# A minibinder against a GYD family protein from Chloroflexota

Target sequence: MPTYVILMHWTDQGVRAAADSVTRYRQAKAMFEPAGAIFKGIWWTTGPYDLMAVVEAPDEETLSVSLLQLAGTGNIRTESYRAFTETEAEQLFNKLR

Starting binder sequence: DSDDEVDPGHLYEVRVQFKNGGEATFIFATKKQAERFVKKIRKYLEEVYGDEFEIRLEKVKLQ

A model of the two together, with the target as the first chain:
Amino acid sequence: MPTYVILMHWTDQGVRAAADSVTRYRQAKAMFEPAGAIFKGIWWTTGPYDLMAVVEAPDEETLSVSLLQLAGTGNIRTESYRAFTETEAEQLFNKLR
Amino acid sequence: DSDDEVDPGHLYEVRVQFKNGGEATFIFATKKQAERFVKKIRKYLEEVYGDEFEIRLEKVKLQ
Repeated sequence: MPTYVILMHWTDQGVRAAADSVTRYRQAKAMFEPAGAIFKGIWWTTGPYDLMAVVEAPDEETLSVSLLQLAGTGNIRTESYRAFTETEAEQLFNKLR
Repeated sequence: DSDDEVDPGHLYEVRVQFKNGGEATFIFATKKQAERFVKKIRKYLEEVYGDEFEIRLEKVKLQ
């Protein structure tokens, strides 16, 4: 199943209520998983992003409704990217040789 | 048609911005993929959020 990396920033609203962030993640996970997504991990990060998640889903459209619902709460700005596993990357790069 | 083709060094970014500051950004390899996605999500967003969102589709250069 395809892997996606989700990079996130808090909005002004989200940062003011940052203490609730773990509770908000649990609520988001409960929403995403019935829609067909599998959380592989989530991290609260230092640096240019505030959160990072790794999720498996059949396609980006499956993720899109959940990501839009999350963004619609006003707490988070998200960016989602198709990511390739080590095995997938090896297969892709072997085509270059 | 050129809309179906990958343009090396470029991607297509669909950004949905909500009035409350929330945002979701999605990345596509081709313009046609991005446009099809915008069409699907616009109907959903209009039904749920009315006019409280904005959708932007931009061609962006990879760094």

The site on this GYD family protein is a strand edge, Ile76 to Tyr81, and the neighbouring helix, Glu60 to Thr73. The binder's second strand pairs with that edge through the backbones of Glu23 and Thr25. Its Val16, Phe18, Phe26, Ile41, Tyr44 and Leu45 gather around target Leu68, while its Lys40 forms a salt bridge with target Glu61.

All structures and effects described here are computed predictions, plausible but untested by experiment.

## The binder's helix and central hairpin

The first design, Gly22Phe/Lys40Asn/Tyr49Phe, is predicted to be strongly unfavorable for binding. The binder cannot be placed reliably, so only the old contacts offer clues. Gly22 lies close to target Ala71, Gly74 and Ile76, where a ring may not fit, and a neutral asparagine cannot keep the salt bridge to target Glu61.

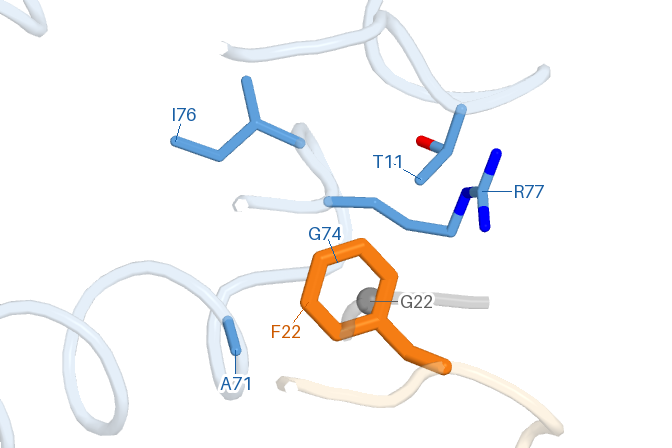
Gly22Phe near target Thr11, Ala71, Gly74, Ile76 and Arg77, with the old residue gray, the new one orange and the target's residues blue. Dashes in these pictures mark polar contacts in a single prediction; the discussion ignores those that don't recur across predictions.

Under Lys40Arg/Tyr44Leu, the modelled interface becomes neither stronger nor weaker. Arginine preserves the salt bridge to target Glu61. Leu44 only grazes target Val65, giving up the tyrosine's contact with target Leu68 and its hydrogen bond to target Gln69, which suggests that these are dispensable here.

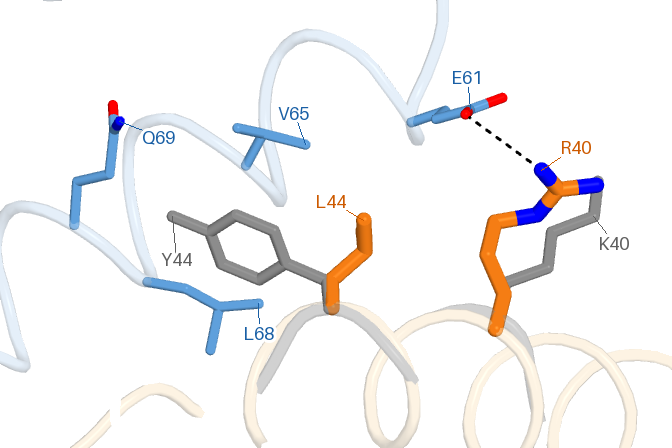
Lys40Arg and Tyr44Leu with target Glu61, Val65, Leu68 and Gln69.

Glu23Gln/Tyr49Met registers as probably neutral for predicted affinity. Gln23 loses the salt bridge to target Arg77 but still lies against it and keeps the strand pairing, so the charge seems secondary. Met49 takes over the contact with target Gly72, while binder Tyr44 slips off target Leu68.

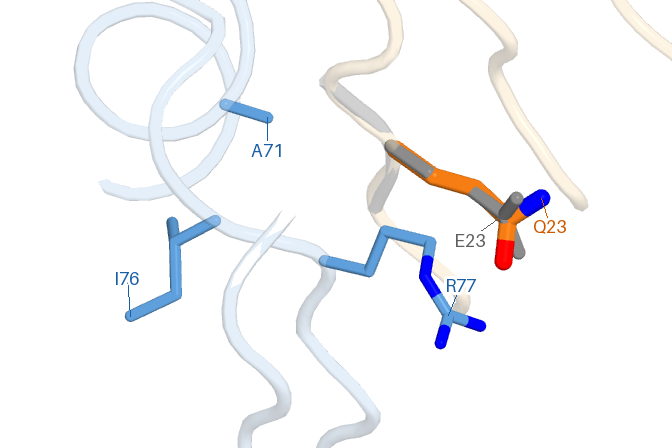
Glu23Gln beside target Ala71, Ile76 and Arg77.

Here Ala24Trp/Tyr44Leu sharply lowers predicted binding, and no trustworthy complex emerges. Leu44 was tolerated earlier, so suspicion falls on the tryptophan. Ala24 faces target Leu67, Leu68, Ala71 and Thr78, in a space probably too tight for an indole.

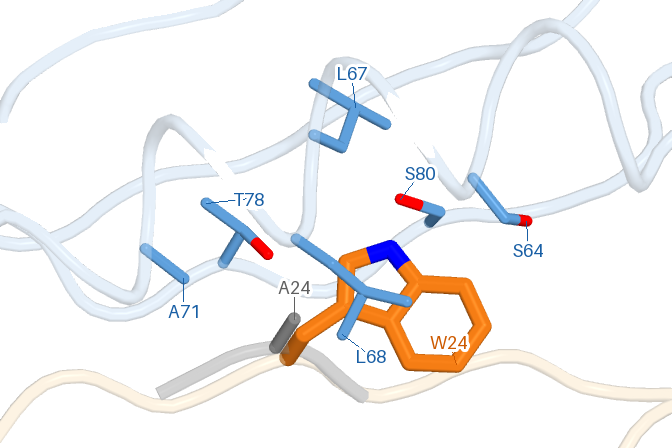
Ala24Trp among target Leu67, Leu68, Ala71 and Thr78.

Were the binder to take on Phe18Leu/Gly21Leu/Phe28Met, the expected result would be a loss of binding. Leu18 keeps target Ala71 but no longer reaches target Leu68 or Gly72, and Met28 makes no lasting contact. Leu21 settles against target Gly72 and Gly74, and binder Gly22 gains a backbone hydrogen bond to target Ala71. However, binder Asn20 and Tyr44 lose their hydrogen bonds to the target, so a rearranged turn may be part of the cost. The starting design remains the running best.

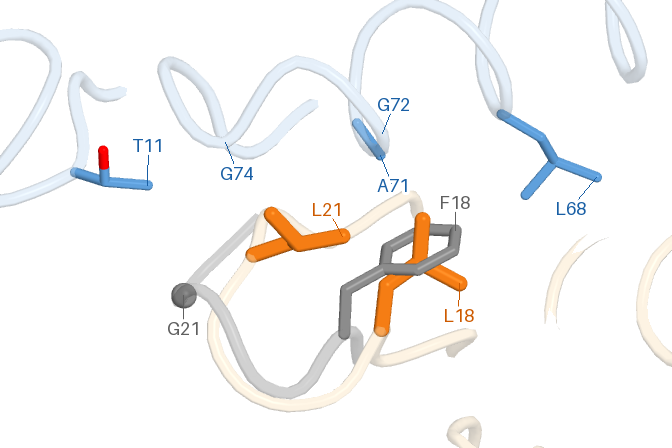
Phe18Leu and Gly21Leu with target Leu68, Ala71, Gly72 and Gly74.

## Along the target's helix

Phe18Leu/Phe37Leu/Lys40Tyr is computed to be favorable for binding and becomes the running best. Leu18 again touches only target Ala71, and Leu37 keeps the contact with target Ser64. Tyr40 lays its ring against target Glu61 and Val65, while binder Arg36 takes over the salt bridge. Binder Tyr44 loses its bond to target Gln69, but Ile27 gains a backbone hydrogen bond with target Ser80. Broader helix packing and longer strand pairing could explain the gain, though no single substitution can claim it.

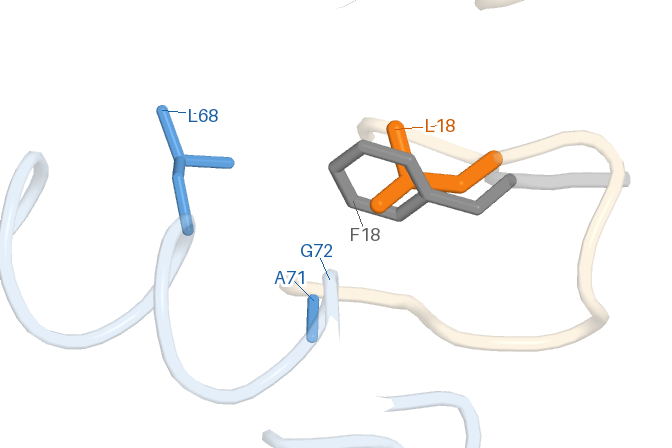
Phe18Leu beside target Leu68, Ala71 and Gly72.

## The paired strands and their flanks

With Thr25Tyr/Tyr40His added to this new background, the predicted interface becomes much weaker. Tyr25 keeps the strand pairing and even adds contacts with target Thr78 and Ser80. His40 hydrogen-bonds to the backbone of target Glu61 but lets go of target Val65. That lost packing may matter, although the contacts hardly explain so large a drop.

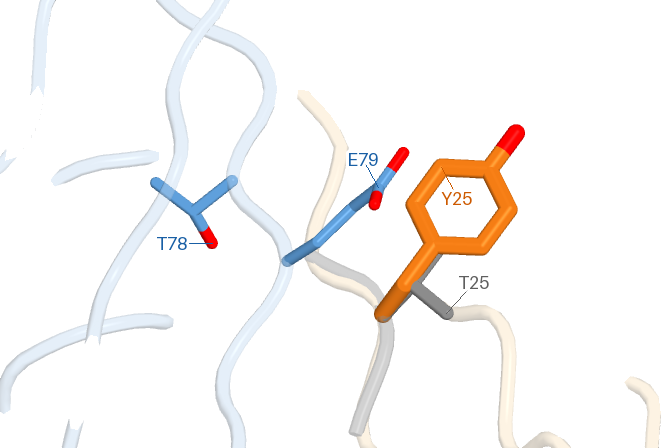
Thr25Tyr next to target Thr78 and Glu79.

Glu23Asp/Ala24Ser is flagged for a large loss of predicted affinity. Asp23 stays paired with target Thr78 but loses the backbone bond to target Ile76. Ser24 hydrogen-bonds to target Thr78 and the backbone of target Leu67, which may not repay the cost of stripping water from its hydroxyl.

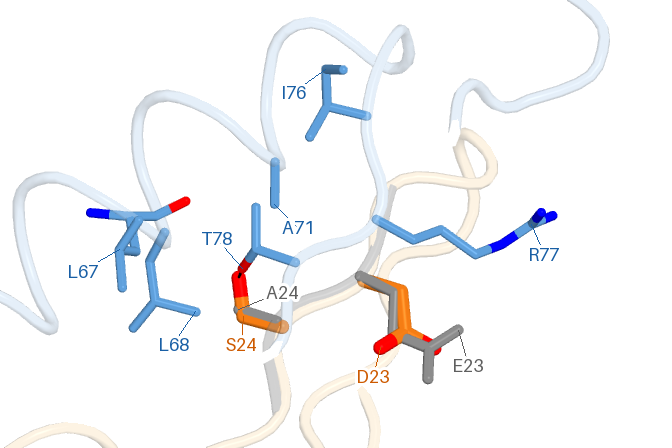
Glu23Asp and Ala24Ser with target Leu67, Ile76, Arg77 and Thr78.

Ile27Leu/Tyr40Trp/Tyr49Lys greatly lowers modelled binding. Trp40 touches the same residues as the tyrosine did. Leu27 still meets target Tyr81 but drops its backbone bond to target Ser80, although binder Thr25 gains a bond there. Lys49 only brushes target Gly72, and binder Phe26 leaves target Leu68, so the damage may be spread across the interface.

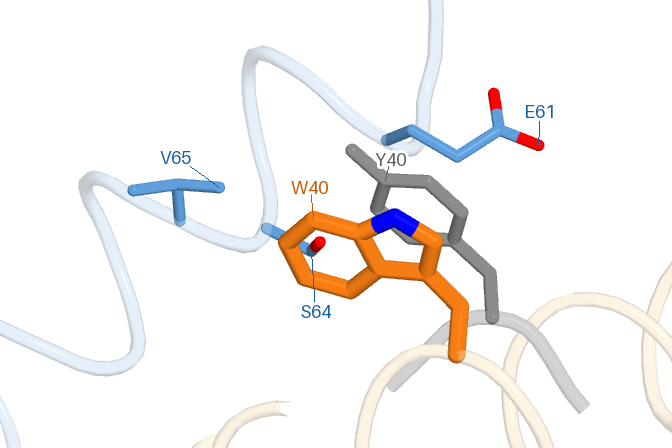
Tyr40Trp near target Glu61, Ser64 and Val65.

Adopting Asn20Leu/Glu23Gly would be expected to weaken binding. Leucine cannot make the asparagine's hydrogen bond to the backbone of target Gly72. Gly23 keeps the strand pairing but has no side chain to rest against target Arg77, and its flexibility may loosen the strand. Binder Arg36 also loses its salt bridge.

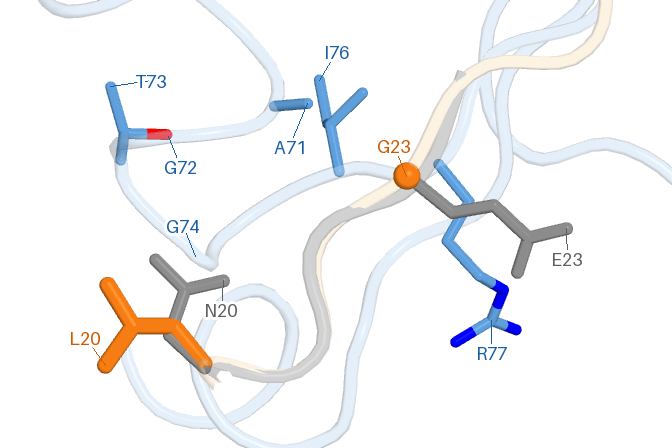
Asn20Leu and Glu23Gly with target Gly72, Gly74, Ile76 and Arg77.

For Ala24Asp/Tyr49Leu, the prediction is strongly unfavorable. Asp24 finds hydrogen bonds to target Thr78 and the backbone of target Leu68, but it presses a charge against target Leu67 and Leu68, which is probably costly. Leu49 loses touch with target Gly72, as does binder Phe26 with target Leu68.

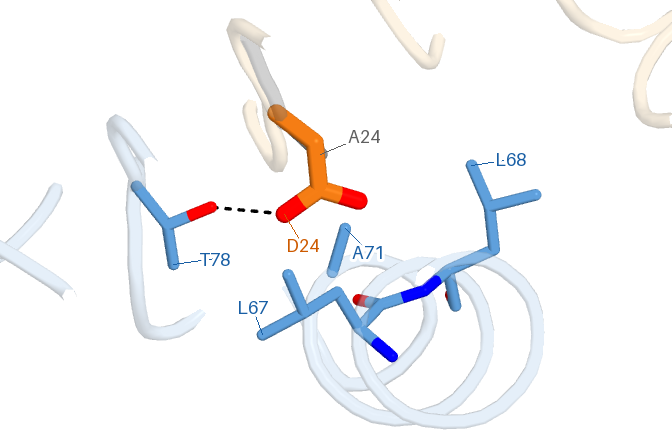
Ala24Asp among target Leu67, Leu68, Ala71 and Thr78.

Under Leu18Tyr/Thr25Val/Leu37Phe, the computed interface weakens. Locally little seems amiss: Tyr18 adds a hydrogen bond to the backbone of target Leu68, Val25 keeps the pairing, and Phe37 still meets target Ser64. The cost may lie elsewhere, since binder Ile27 loses its backbone bond to target Ser80 and binder Arg36 its salt bridge to target Glu61.

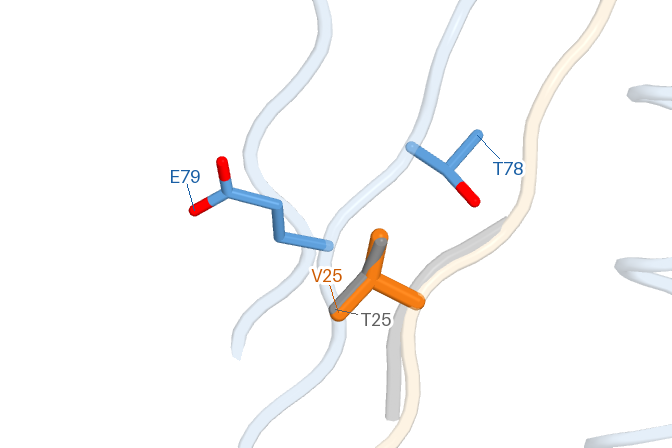
Thr25Val next to target Thr78 and Glu79.

## Around target Leu68 and Ala71

Leu18Gln/Tyr44His/Leu45Ile points to a steep fall in predicted affinity. Gln18 hydrogen-bonds to the backbone of target Leu68, and Ile45 keeps its contact with that residue. His44, however, has no stable hold on the target, while binder Phe26 and Tyr49 lose target Leu68 and Gly72 respectively. The more polar side chains plausibly loosen the hydrophobic cluster.

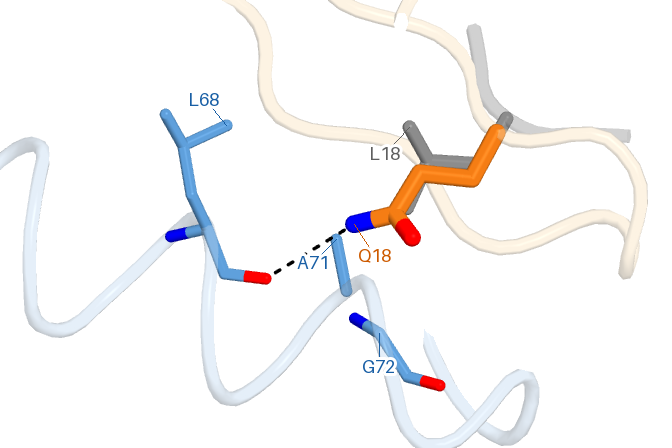
Leu18Gln beside target Leu68, Ala71 and Gly72.

Here Gly22Trp/Phe26Thr severely lowers expected binding and leaves the binder's placement uncertain. A large ring again replaces the glycine near target Ala71 and Gly74. Threonine is also probably too small to cover target Ser64, Leu67 and Leu68 as Phe26 does, so either substitution could be responsible.

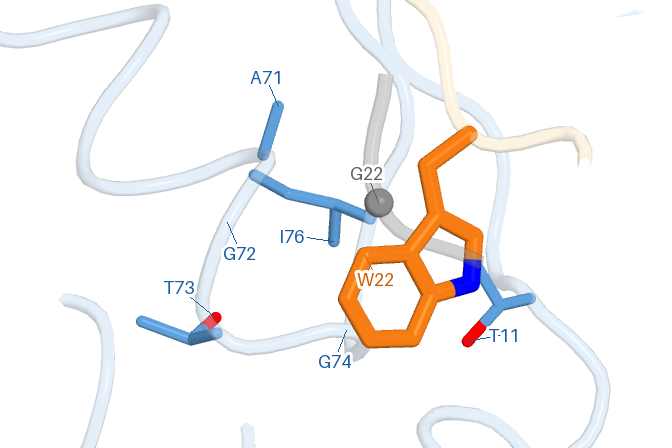
Gly22Trp near target Thr11, Ala71, Gly74 and Ile76.

Were the binder to carry Glu23Phe/Phe26Ile/Tyr44Gly, the predicted result would be a large loss of binding. There is no dependable complex to inspect. The substitutions remove both aromatic rings that contact target Leu68, and glycine may destabilize the binder's helix. The effect of Phe23, at the position facing target Arg77, cannot be separated from these.

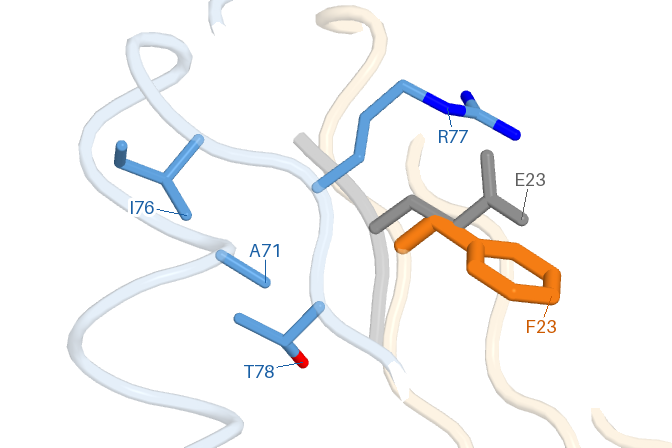
Glu23Phe with target Ala71, Ile76, Arg77 and Thr78.

## The binder's N-terminal segment

Asp3Leu/Leu11Val is predicted to be favorable for binding, and both substitutions are kept. Neither position 3, in a loop, nor position 11, in the binder's first strand, has a persistent contact with the target before or after. Their contacts therefore do not explain the gain, which may reflect an indirect effect on the binder's fold.

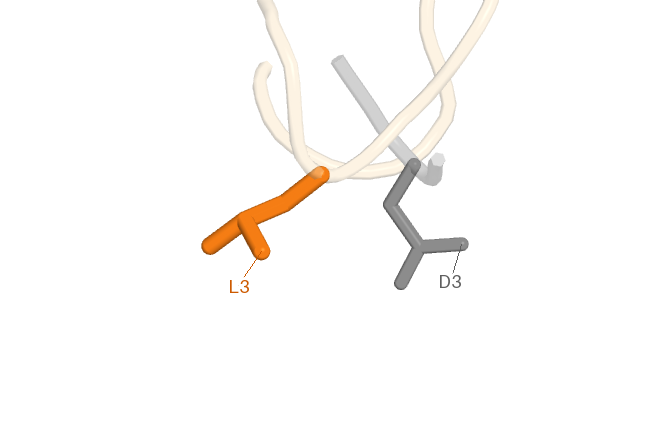
Asp3Leu, with the old binder laid onto the new pose and no target residue close enough to draw.

## What this target wants

The best design overall carries Asp3Leu/Leu11Val/Phe18Leu/Phe37Leu/Lys40Tyr and is predicted to bind far better than the starting one.

Final binder sequence: DSLDEVDPGHVYEVRVQLKNGGEATFIFATKKQAERLVKYIRKYLEEVYGDEFEIRLEKVKLQ

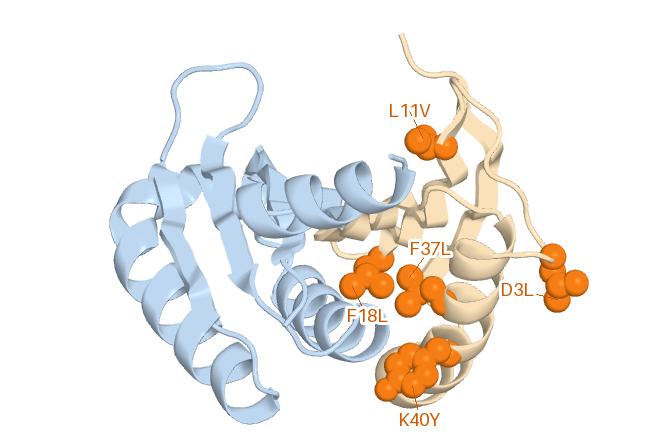
The whole final complex, with the target pale blue, the binder pale orange and the side chains that differ from the start as orange spheres.

The predictions favor a binder that extends the target's sheet, with the backbones of positions 23, 25 and 27 bonded to target Ile76, Thr78 and Ser80. The best design has glutamate, threonine and isoleucine there. Glutamine also seems acceptable at 23, so a long side chain against target Arg77 may matter more than its charge. In the adjoining turn, binder Asn20 supplies a hydrogen bond to the backbone of target Gly72.

They also favor hydrophobic cover for the target's helix: binder Val16, Phe26, Ile41, Tyr44 and Leu45 around target Leu68, and tyrosine or methionine at 49 against target Gly72. Binder Tyr40, spanning target Glu61 and Val65, does well in company with Leu18 and Leu37.

The predictions argue for keeping binder Gly22 and Ala24 small, avoiding rings at either position and polar or charged groups at 24. They also disfavor designs that replace Phe26, pull it off target Leu68 or shorten the strand pairing. Because every design combines substitutions, these preferences for individual positions remain inferences.